The target is an SCP domain-containing protein from teleost fish.

Target sequence: MAGASFEQEFLDTHNAYRRKHGTPELTLSRDLCNSAQEWADHLVAINTMQHSNTNNGENLYYTWSSAPNTLTGKEAVDNWYSEMKDYNFSKPGFTSNTSHFTQVVWKESTEVGVGLGINGETVFVVGQYNPAGNMNMEGYFINNVLPEGGGEKNTSGSDTSSQPPRSEATCTVL

Starting minibinder: MSEALKREAIDMGEIMEAAKAIPGIVRLIVEAYPFGIYLLTLIDKDGKERKIIIKFPRDPNQQ

In silico complex, binder last:
Amino acid sequence: MAGASFEQEFLDTHNAYRRKHGTPELTLSRDLCNSAQEWADHLVAINTMQHSNTNNGENLYYTWSSAPNTLTGKEAVDNWYSEMKDYNFSKPGFTSNTSHFTQVVWKESTEVGVGLGINGETVFVVGQYNPAGNMNMEGYFINNVLPEGGGEKNTSGSDTSSQPPRSEATCTVL
Amino acid sequence: MSEALKREAIDMGEIMEAAKAIPGIVRLIVEAYPFGIYLLTLIDKDGKERKIIIKFPRDPNQQ
Repeated sequence: MAGASFEQEFLDTHNAYRRKHGTPELTLSRDLCNSAQEWADHLVAINTMQHSNTNNGENLYYTWSSAPNTLTGKEAVDNWYSEMKDYNFSKPGFTSNTSHFTQVVWKESTEVGVGLGINGETVFVVGQYNPAGNMNMEGYFINNVLPEGGGEKNTSGSDTSSQPPRSEATCTVL
Repeated sequence: MSEALKREAIDMGEIMEAAKAIPGIVRLIVEAYPFGIYLLTLIDKDGKERKIIIKFPRDPNQQ
């Protein structure tokens, strides 16, 4: 079970990265922590990397270490965020290899929870988000995945359209 | 979970046993991506990383 220090590090690390992108801070949700913990316990029981059946946004992290584990709540978030190096801000959209990063900084997500599953030397970290990020509808990535330092400037861009354009694009929760 | 996501699940027991058999490896990180792609980061005692991409398992009934 994730402890309070682990949960706070997990939250603080998200919010440090989100500040770099001008994105409002997340709050820790006990409901999302309970949901994420249930899934982490399941992953431990079946020893498998697999997404949950929830409608929450979700990032997964697995690690094994031969030394006594001092895994911090920061570590998984750093790994997820590192995918930013592969994200093309000039062509916003879903790509599989950046989906953890885009969920971390997803502007419209307001709550986060974390679950921690430990079995001996192995650890599963489950992050869950509400509202879910990575919605692949027209306008959603450009509006939710801001470049570093870009949040304040994007306000002027939205003044020419008060609404995302109407689109036939299919909404996909990832 | 969608049926596709279930079929792209990876058994960590075999992966961990293989990683532990490599001399000098003290840490493994696994990240899951869509379409059965997994990135393994192997870390030795000096902090040196090796990255391995595994495509596993593939749905045999893809149409």

Every structure and outcome here is a computed prediction; none comes from a binding measurement.

## Round 1: positions 2 and 29

Swapping the binder's serine 2 to methionine and isoleucine 29 to methionine leaves the ranking essentially unchanged. Ser2, in a loop, only grazes the target's Asn53, and Met2 finds no lasting partner. On the binder's first strand, Met29 lies against the target's Tyr61 just as isoleucine does. The starting design remains the current lead.

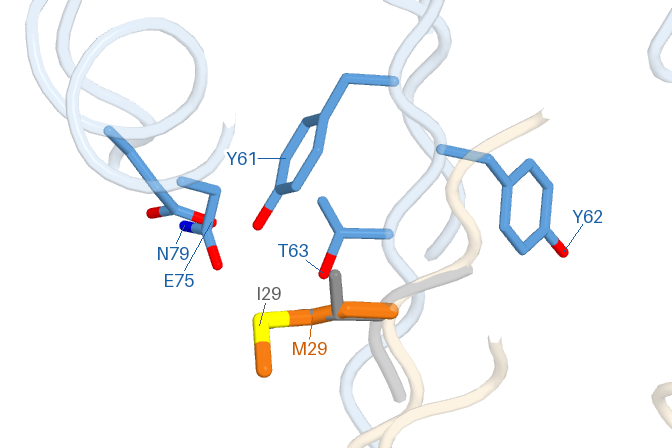
Isoleucine 29 to methionine near the target's Tyr61 and Thr63, with the old side chain in gray, the new one in orange and target residues in blue. Dashes in these pictures mark polar contacts in a single prediction; a bond that most other predictions lack is treated as absent in the text.

## Round 2: positions 2 and 9

With serine 2 to arginine and alanine 9 to glutamine, the modelled interface holds level. Arg2 makes no steady contact. In the binder's first helix, Gln9 leans on the target's Thr48 where alanine touches Gln50, and the binder's Ile10 loses its backbone hydrogen bond and packing with the target's Met49. Neither swap is kept.

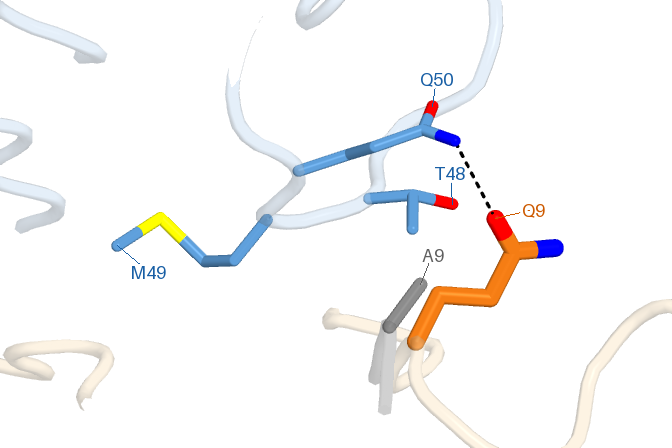
Alanine 9 to glutamine beside the target's Thr48, Met49 and Gln50.

## Round 3: position 26

Valine 26 to leucine ranks about the same and is set aside. This strand residue pairs with the target's Ser66 through backbone hydrogen bonding, which either side chain allows.

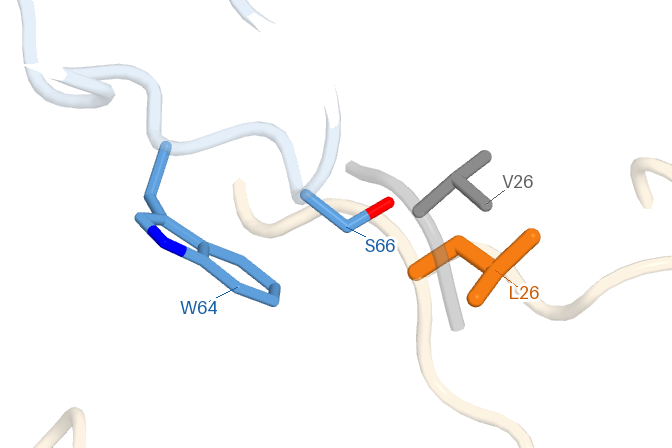
Valine 26 to leucine near the target's Trp64 and Ser66.

## Round 4: position 9

Alanine 9 to serine is predicted to stabilize the complex, and the design becomes the current lead. Both residues rest against the target's Gln50, so the contacts do not explain the gain. A small hydroxyl group may simply suit this polar stretch of target loop.

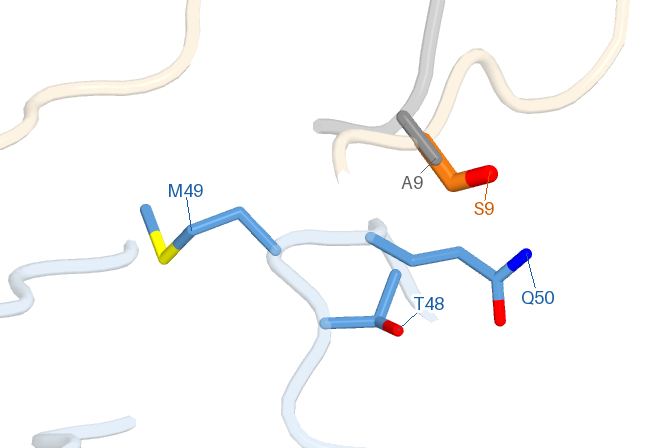
Alanine 9 to serine beside the target's Thr48, Met49 and Gln50.

## Round 5: position 20

Lysine 20 to arginine makes no real difference to the ranking. The binder's helical lysine lies against the target's Trp64, whereas arginine forms a salt bridge with the target's Glu121. One interaction seems to offset the other, and lysine stays.

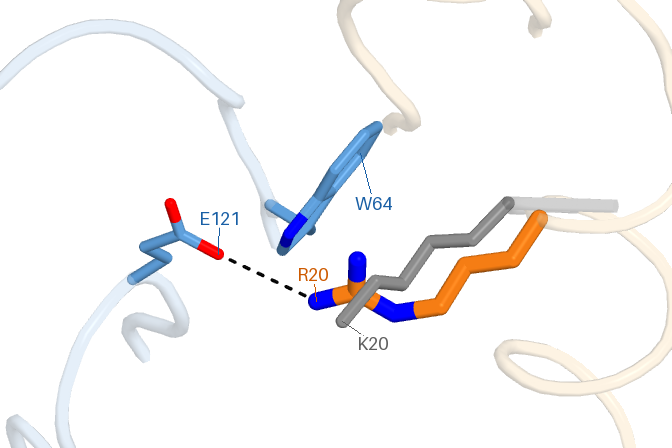
Lysine 20 to arginine with the target's Trp64 and Glu121.

## Round 6: position 28

On swapping leucine 28 to phenylalanine, the modelled interface improves. The backbone hydrogen bonds to the target's Thr63 and Trp64 persist, and the side chain now reaches the target's Tyr62 as well as Trp64. The broader ring probably covers this aromatic patch more fully. Phe28 joins the current lead.

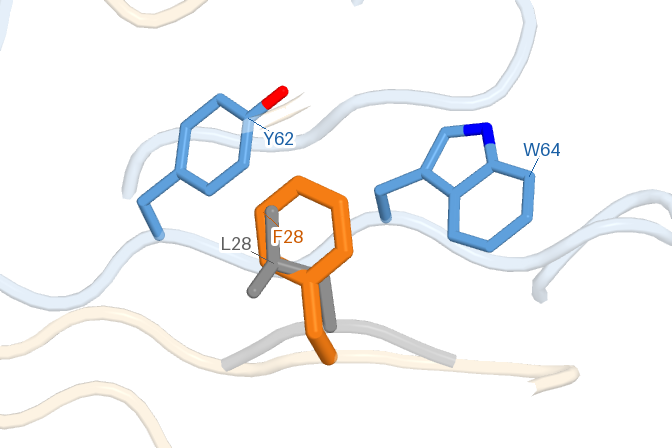
Leucine 28 to phenylalanine with the target's Tyr62 and Trp64.

## Round 7: position 31

Glutamate 31 to valine ranks far higher and is carried forward. The binder's glutamate sits close to the target's Glu83, putting like charges together. Valine removes that charge and nestles against the target's Tyr61 and His100. Relief of repulsion and new nonpolar contact probably both help, and a beta-branched residue is also at home in a strand.

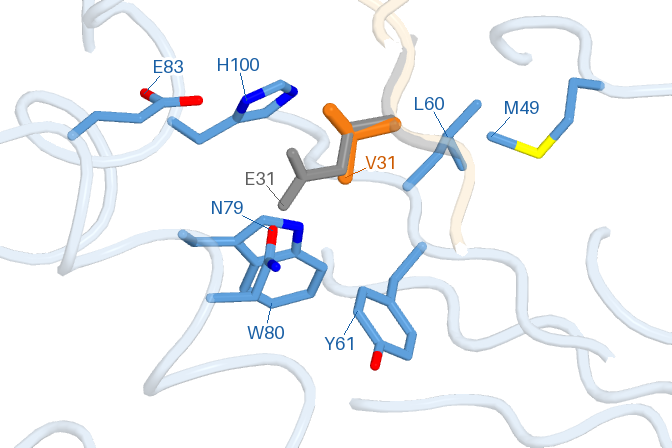
Glutamate 31 to valine among the target's Tyr61, Glu83 and His100.

## Round 8: position 33

Tyrosine 33 to glutamate is predicted to destabilize the complex severely. The binder's tyrosine hydrogen bonds to the target's Glu83 and lies against that residue, Ser96, Asn97 and His100. Glutamate keeps the Asn97 and His100 contacts and gains a hydrogen bond to the target's Ser99, but it leaves Ser96 and brings a negative charge up to Glu83. Those losses and the repulsion plausibly outweigh the new bond in this setting. The current lead keeps Tyr33.

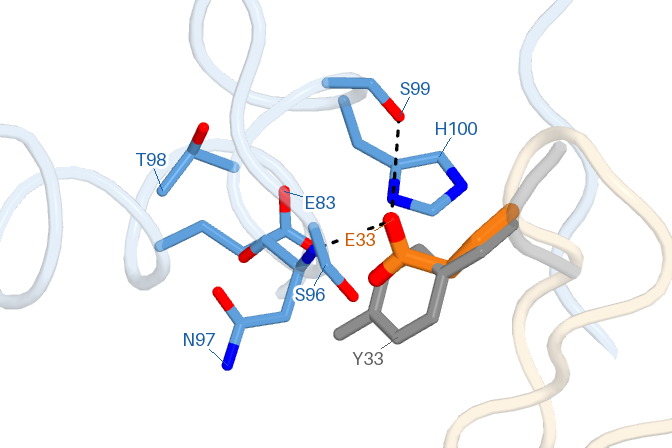
Tyrosine 33 to glutamate near the target's Glu83, Ser96, Ser99 and His100.

## Round 9: positions 15 and 33

When isoleucine 15 to arginine accompanies tyrosine 33 to glutamate, the design ranks higher, and both swaps enter the current lead. Only Arg15 separates this design from the previous round's, yet neither residue at this helical position touches the target steadily, so its effect is presumably indirect.

The binder's Glu33 is still near the target's Glu83, but now retains contact with Ser96 as well as Asn97. The helix contacts also shift. The binder's Ser9 trades packing against the target's Gln50 for a hydrogen bond to it, the binder's Ser9 and Gly13 gain backbone hydrogen bonds to the target's Thr48, and the binder's Ile10 lets go of the target's Met49. A reseated helix may account for the gain.

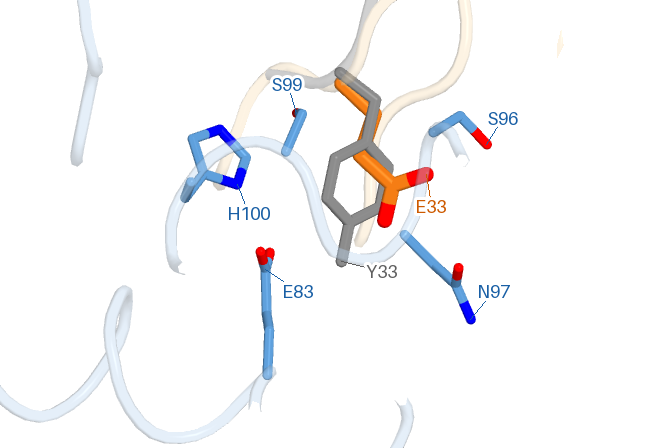
Tyrosine 33 to glutamate with the target's Glu83, Ser96 and Asn97.

## Round 10: position 33

Glutamate 33 to alanine leaves the modelled interface about as good as before. Alanine sheds the charge near the target's Glu83 and still touches Ser96, though not Asn97. The binder's Val31 and Ala32 gain contacts with the target's Tyr61, His51 and Leu60, while the binder's Pro34 slips off the target's Ser96 and Ser99. These changes appear to cancel, and Glu33 stays.

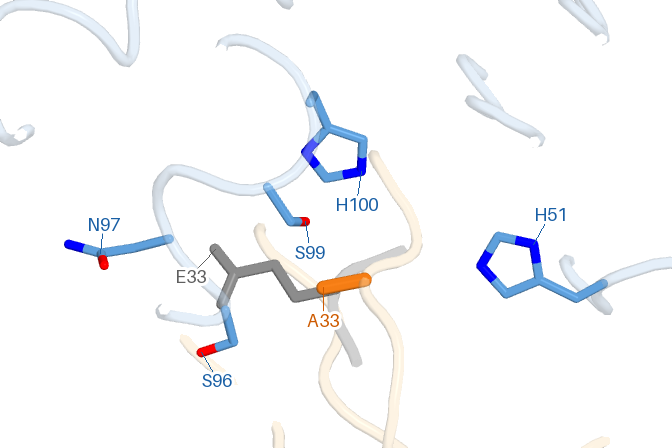
Glutamate 33 to alanine near the target's His51, Ser96 and Asn97.

## Round 11: position 32

Alanine 32 to lysine has no clear effect on predicted stability. Lysine preserves the backbone hydrogen bond to the target's His100 and the contact with Met49, and extends to His51. There seems to be room for a long side chain but little reward, so alanine remains.

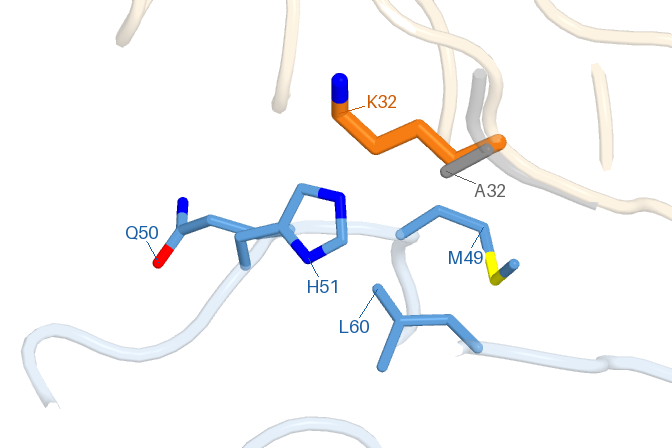
Alanine 32 to lysine beside the target's Met49 and His51.

## Round 12: positions 28 and 33

Reverting phenylalanine 28 to leucine and glutamate 33 to tyrosine gives a design that ranks alongside the current lead and is not adopted. Leu28 now reaches both Tyr62 and Trp64 on the target, and Tyr33 recovers its hydrogen bond to Glu83 and its contact with His100. Meanwhile the binder's Met16 and Arg27 lose touch with the target's Phe124 and Ser65, respectively. A loss from one swap could be masking a gain from the other.

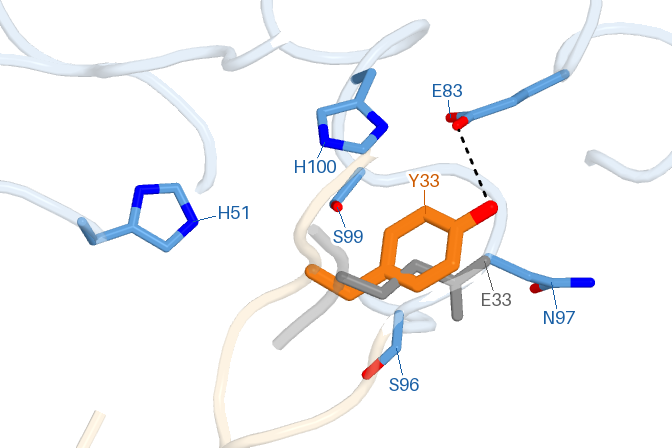
Glutamate 33 to tyrosine with the target's Glu83, Ser96, Asn97 and His100.

## Round 13: positions 16 and 27

With methionine 16 to phenylalanine and arginine 27 to glutamine, the modelled interface deteriorates sharply, and both swaps are dropped. The binder's Met16 reaches from the helix to the target's Thr48, Met49, Tyr62 and Phe124. Phenylalanine keeps these neighbours and adds Asn47, though a rigid ring may fit less comfortably. Gln27 retains arginine's contacts with the target's Thr63 and Ser65, but loses the hydrogen bond to Tyr61 and the salt bridge to Glu75. Either swap, or both, could be responsible.

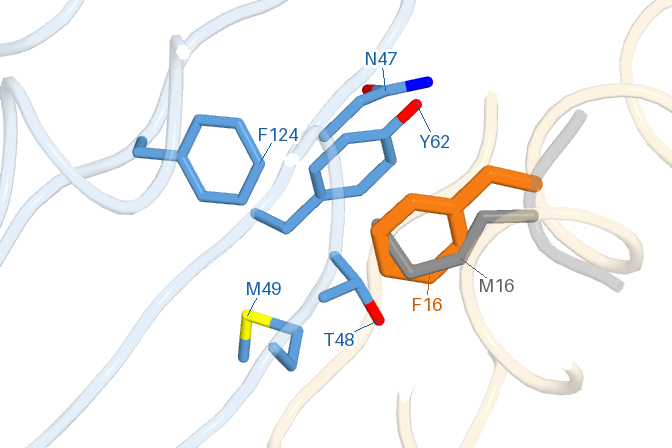
Methionine 16 to phenylalanine among the target's Thr48, Met49, Tyr62 and Phe124.

## Round 14: positions 28 and 33

Phenylalanine 28 to leucine together with glutamate 33 to asparagine ranks far lower, so the current lead stands. Leu28 keeps phenylalanine's contacts, and the design differs from that of round 12 only at position 33, which points to asparagine. Asn33 hydrogen bonds to the backbone of the target's Ser96 but no longer packs against it or Asn97. The helix also reverts toward its earlier contacts, giving up its hydrogen bonds to the target's Thr48 and Gln50. Round 8 likewise loses the Ser96 packing, which suggests that this contact matters.

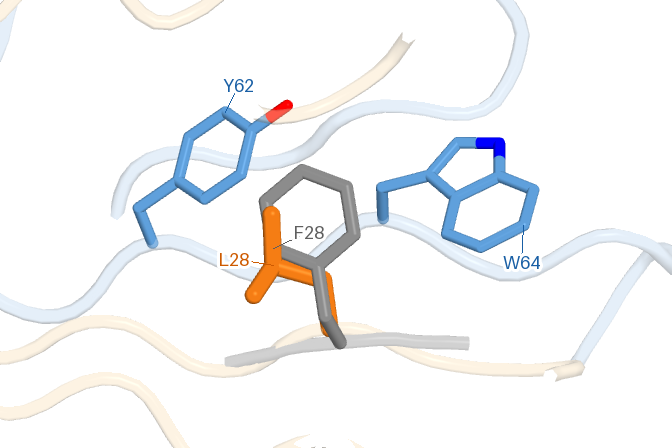
Phenylalanine 28 to leucine with the target's Tyr62 and Trp64.

## Round 15: position 16

Methionine 16 to tyrosine is predicted to destabilize the complex greatly and is discarded. Tyrosine gains a hydrogen bond to the backbone of the target's Met49 but loses contact with Phe124, and the binder's Ser9 loses its hydrogen bond to the target's Gln50. Taken with round 13, this suggests that the site prefers a flexible nonpolar chain to a bulky ring, although only tyrosine is tested alone.

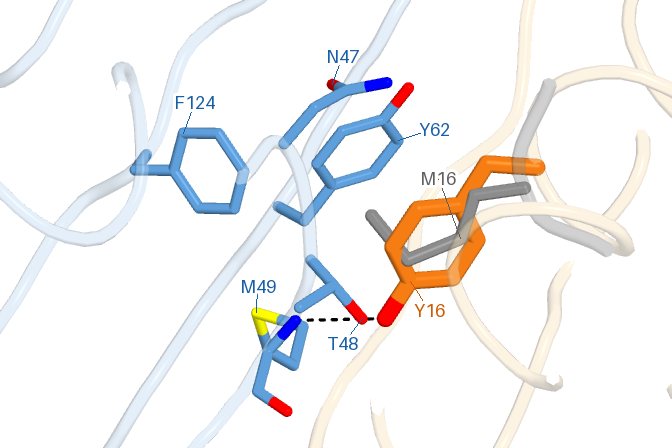
Methionine 16 to tyrosine among the target's Thr48, Met49, Tyr62 and Phe124.

## Round 16: position 29

The ranking holds steady with isoleucine 29 to arginine. Arg29 stretches across the target's Tyr61 and Thr63, while the binder's Arg27 loses its hydrogen bond to Tyr61. As with methionine, a side chain that can lie against Tyr61 seems sufficient. Isoleucine is retained.

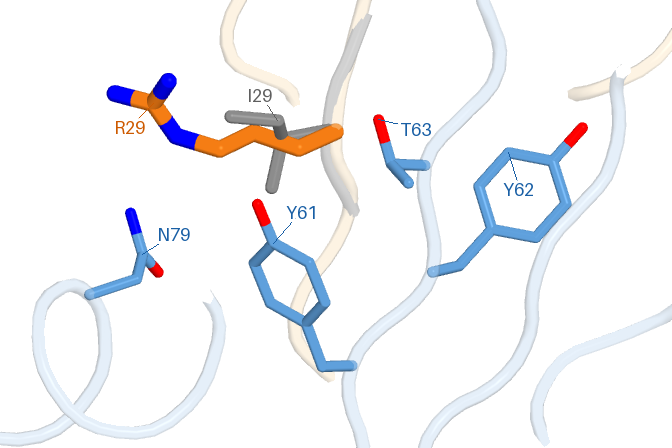
Isoleucine 29 to arginine beside the target's Tyr61 and Thr63.

## Round 17: position 26

Valine 26 to isoleucine neither raises nor lowers predicted stability appreciably. Hydrogen bonding to the target's Ser66 is unchanged, again suggesting that the backbone does the work here. Valine stays.

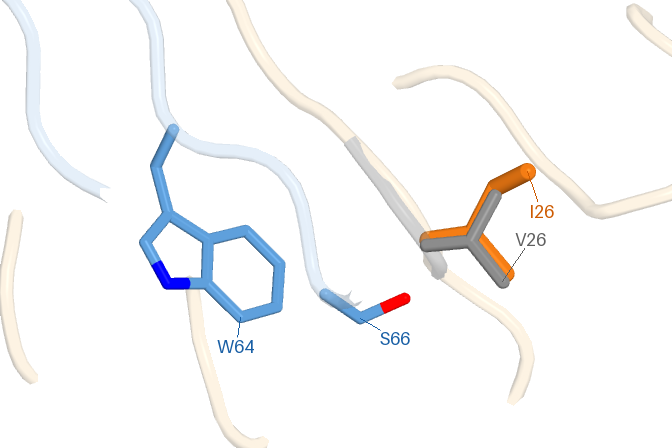
Valine 26 to isoleucine near the target's Trp64 and Ser66.

## Round 18: positions 17 and 27

Glutamate 17 to aspartate with arginine 27 to lysine ranks level with the current lead, and neither is kept. Asp17 preserves the helix's hydrogen bond to the target's Asn47. Lys27 gives up arginine's contacts with the target's Tyr61, Thr63 and Ser65 but holds the salt bridge to Glu75. Positive charge may therefore be what counts most here, which would also fit the result with glutamine.

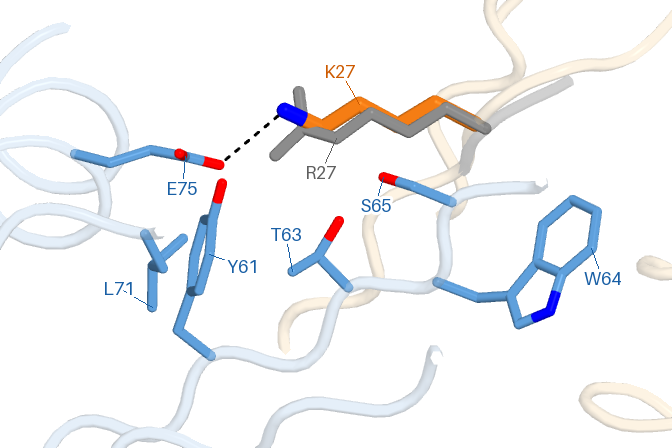
Arginine 27 to lysine with the target's Tyr61, Thr63, Ser65 and Glu75.

## Round 19: position 9

After serine 9 to threonine, the modelled interface is comparable, and serine stays. Threonine keeps the backbone hydrogen bond to the target's Thr48 and rests against Thr48 and Gln50, but no longer hydrogen bonds to Gln50. The added packing apparently makes up for that bond.

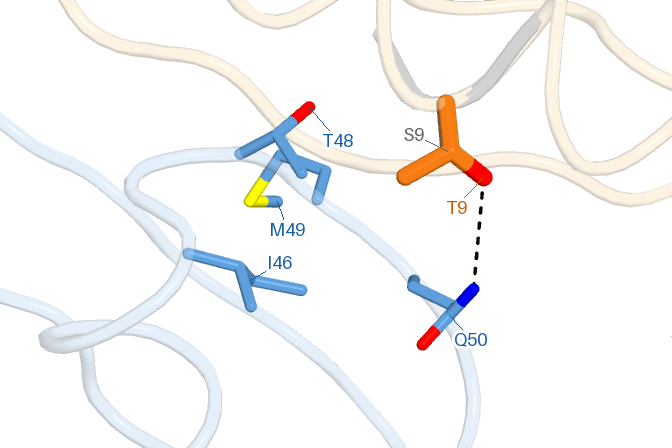
Serine 9 to threonine beside the target's Thr48 and Gln50.

## What this target wants

The best design overall comes from round 9. It carries Ser9, Arg15, Phe28, Val31 and Glu33, ranks far higher than the start, and has a confidently predicted interface.

Final sequence: MSEALKRESIDMGERMEAAKAIPGIVRFIVVAEPFGIYLLTLIDKDGKERKIIIKFPRDPNQQ

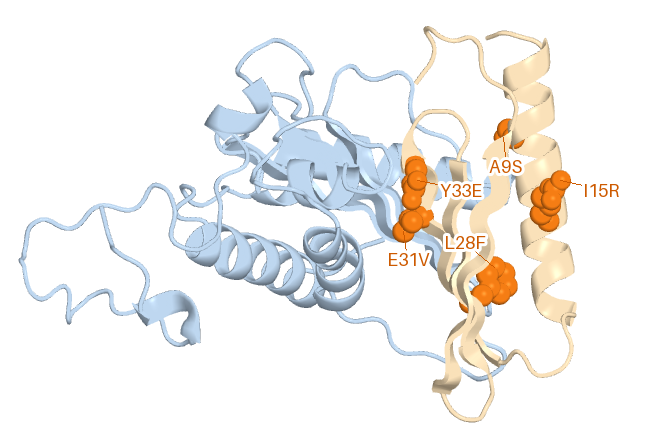
The final complex, with the target in pale blue, the binder in pale orange and the side chains that differ from the start as orange spheres.

The predictions favor a binder strand whose backbone, at positions 26, 28 and 30, pairs with the target's Ser66, Trp64 and Tyr62. Along that strand they favor phenylalanine at 28 over the target's aromatic patch, although leucine can serve in some backgrounds. They favor a compact nonpolar residue at 31 near the target's His100, and probably a positive charge at 27 facing Glu75. Binder positions 26, 29 and 32 tolerate the substitutions tried.

On the binder's helix, the models prefer serine or threonine at 9 beside the target's Thr48 and Gln50, and flexible methionine at 16 against Met49, Tyr62 and Phe124. Arg15 helps alongside Glu33 without any steady target contact.

Binder position 33 depends on context: tyrosine, alanine and glutamate are all accommodated in models where they pack against the target's Ser96. The predictions argue against glutamate at 31, tyrosine and possibly other rings at 16, asparagine at 33 (tried only with Leu28), and glutamate at 33 without Arg15.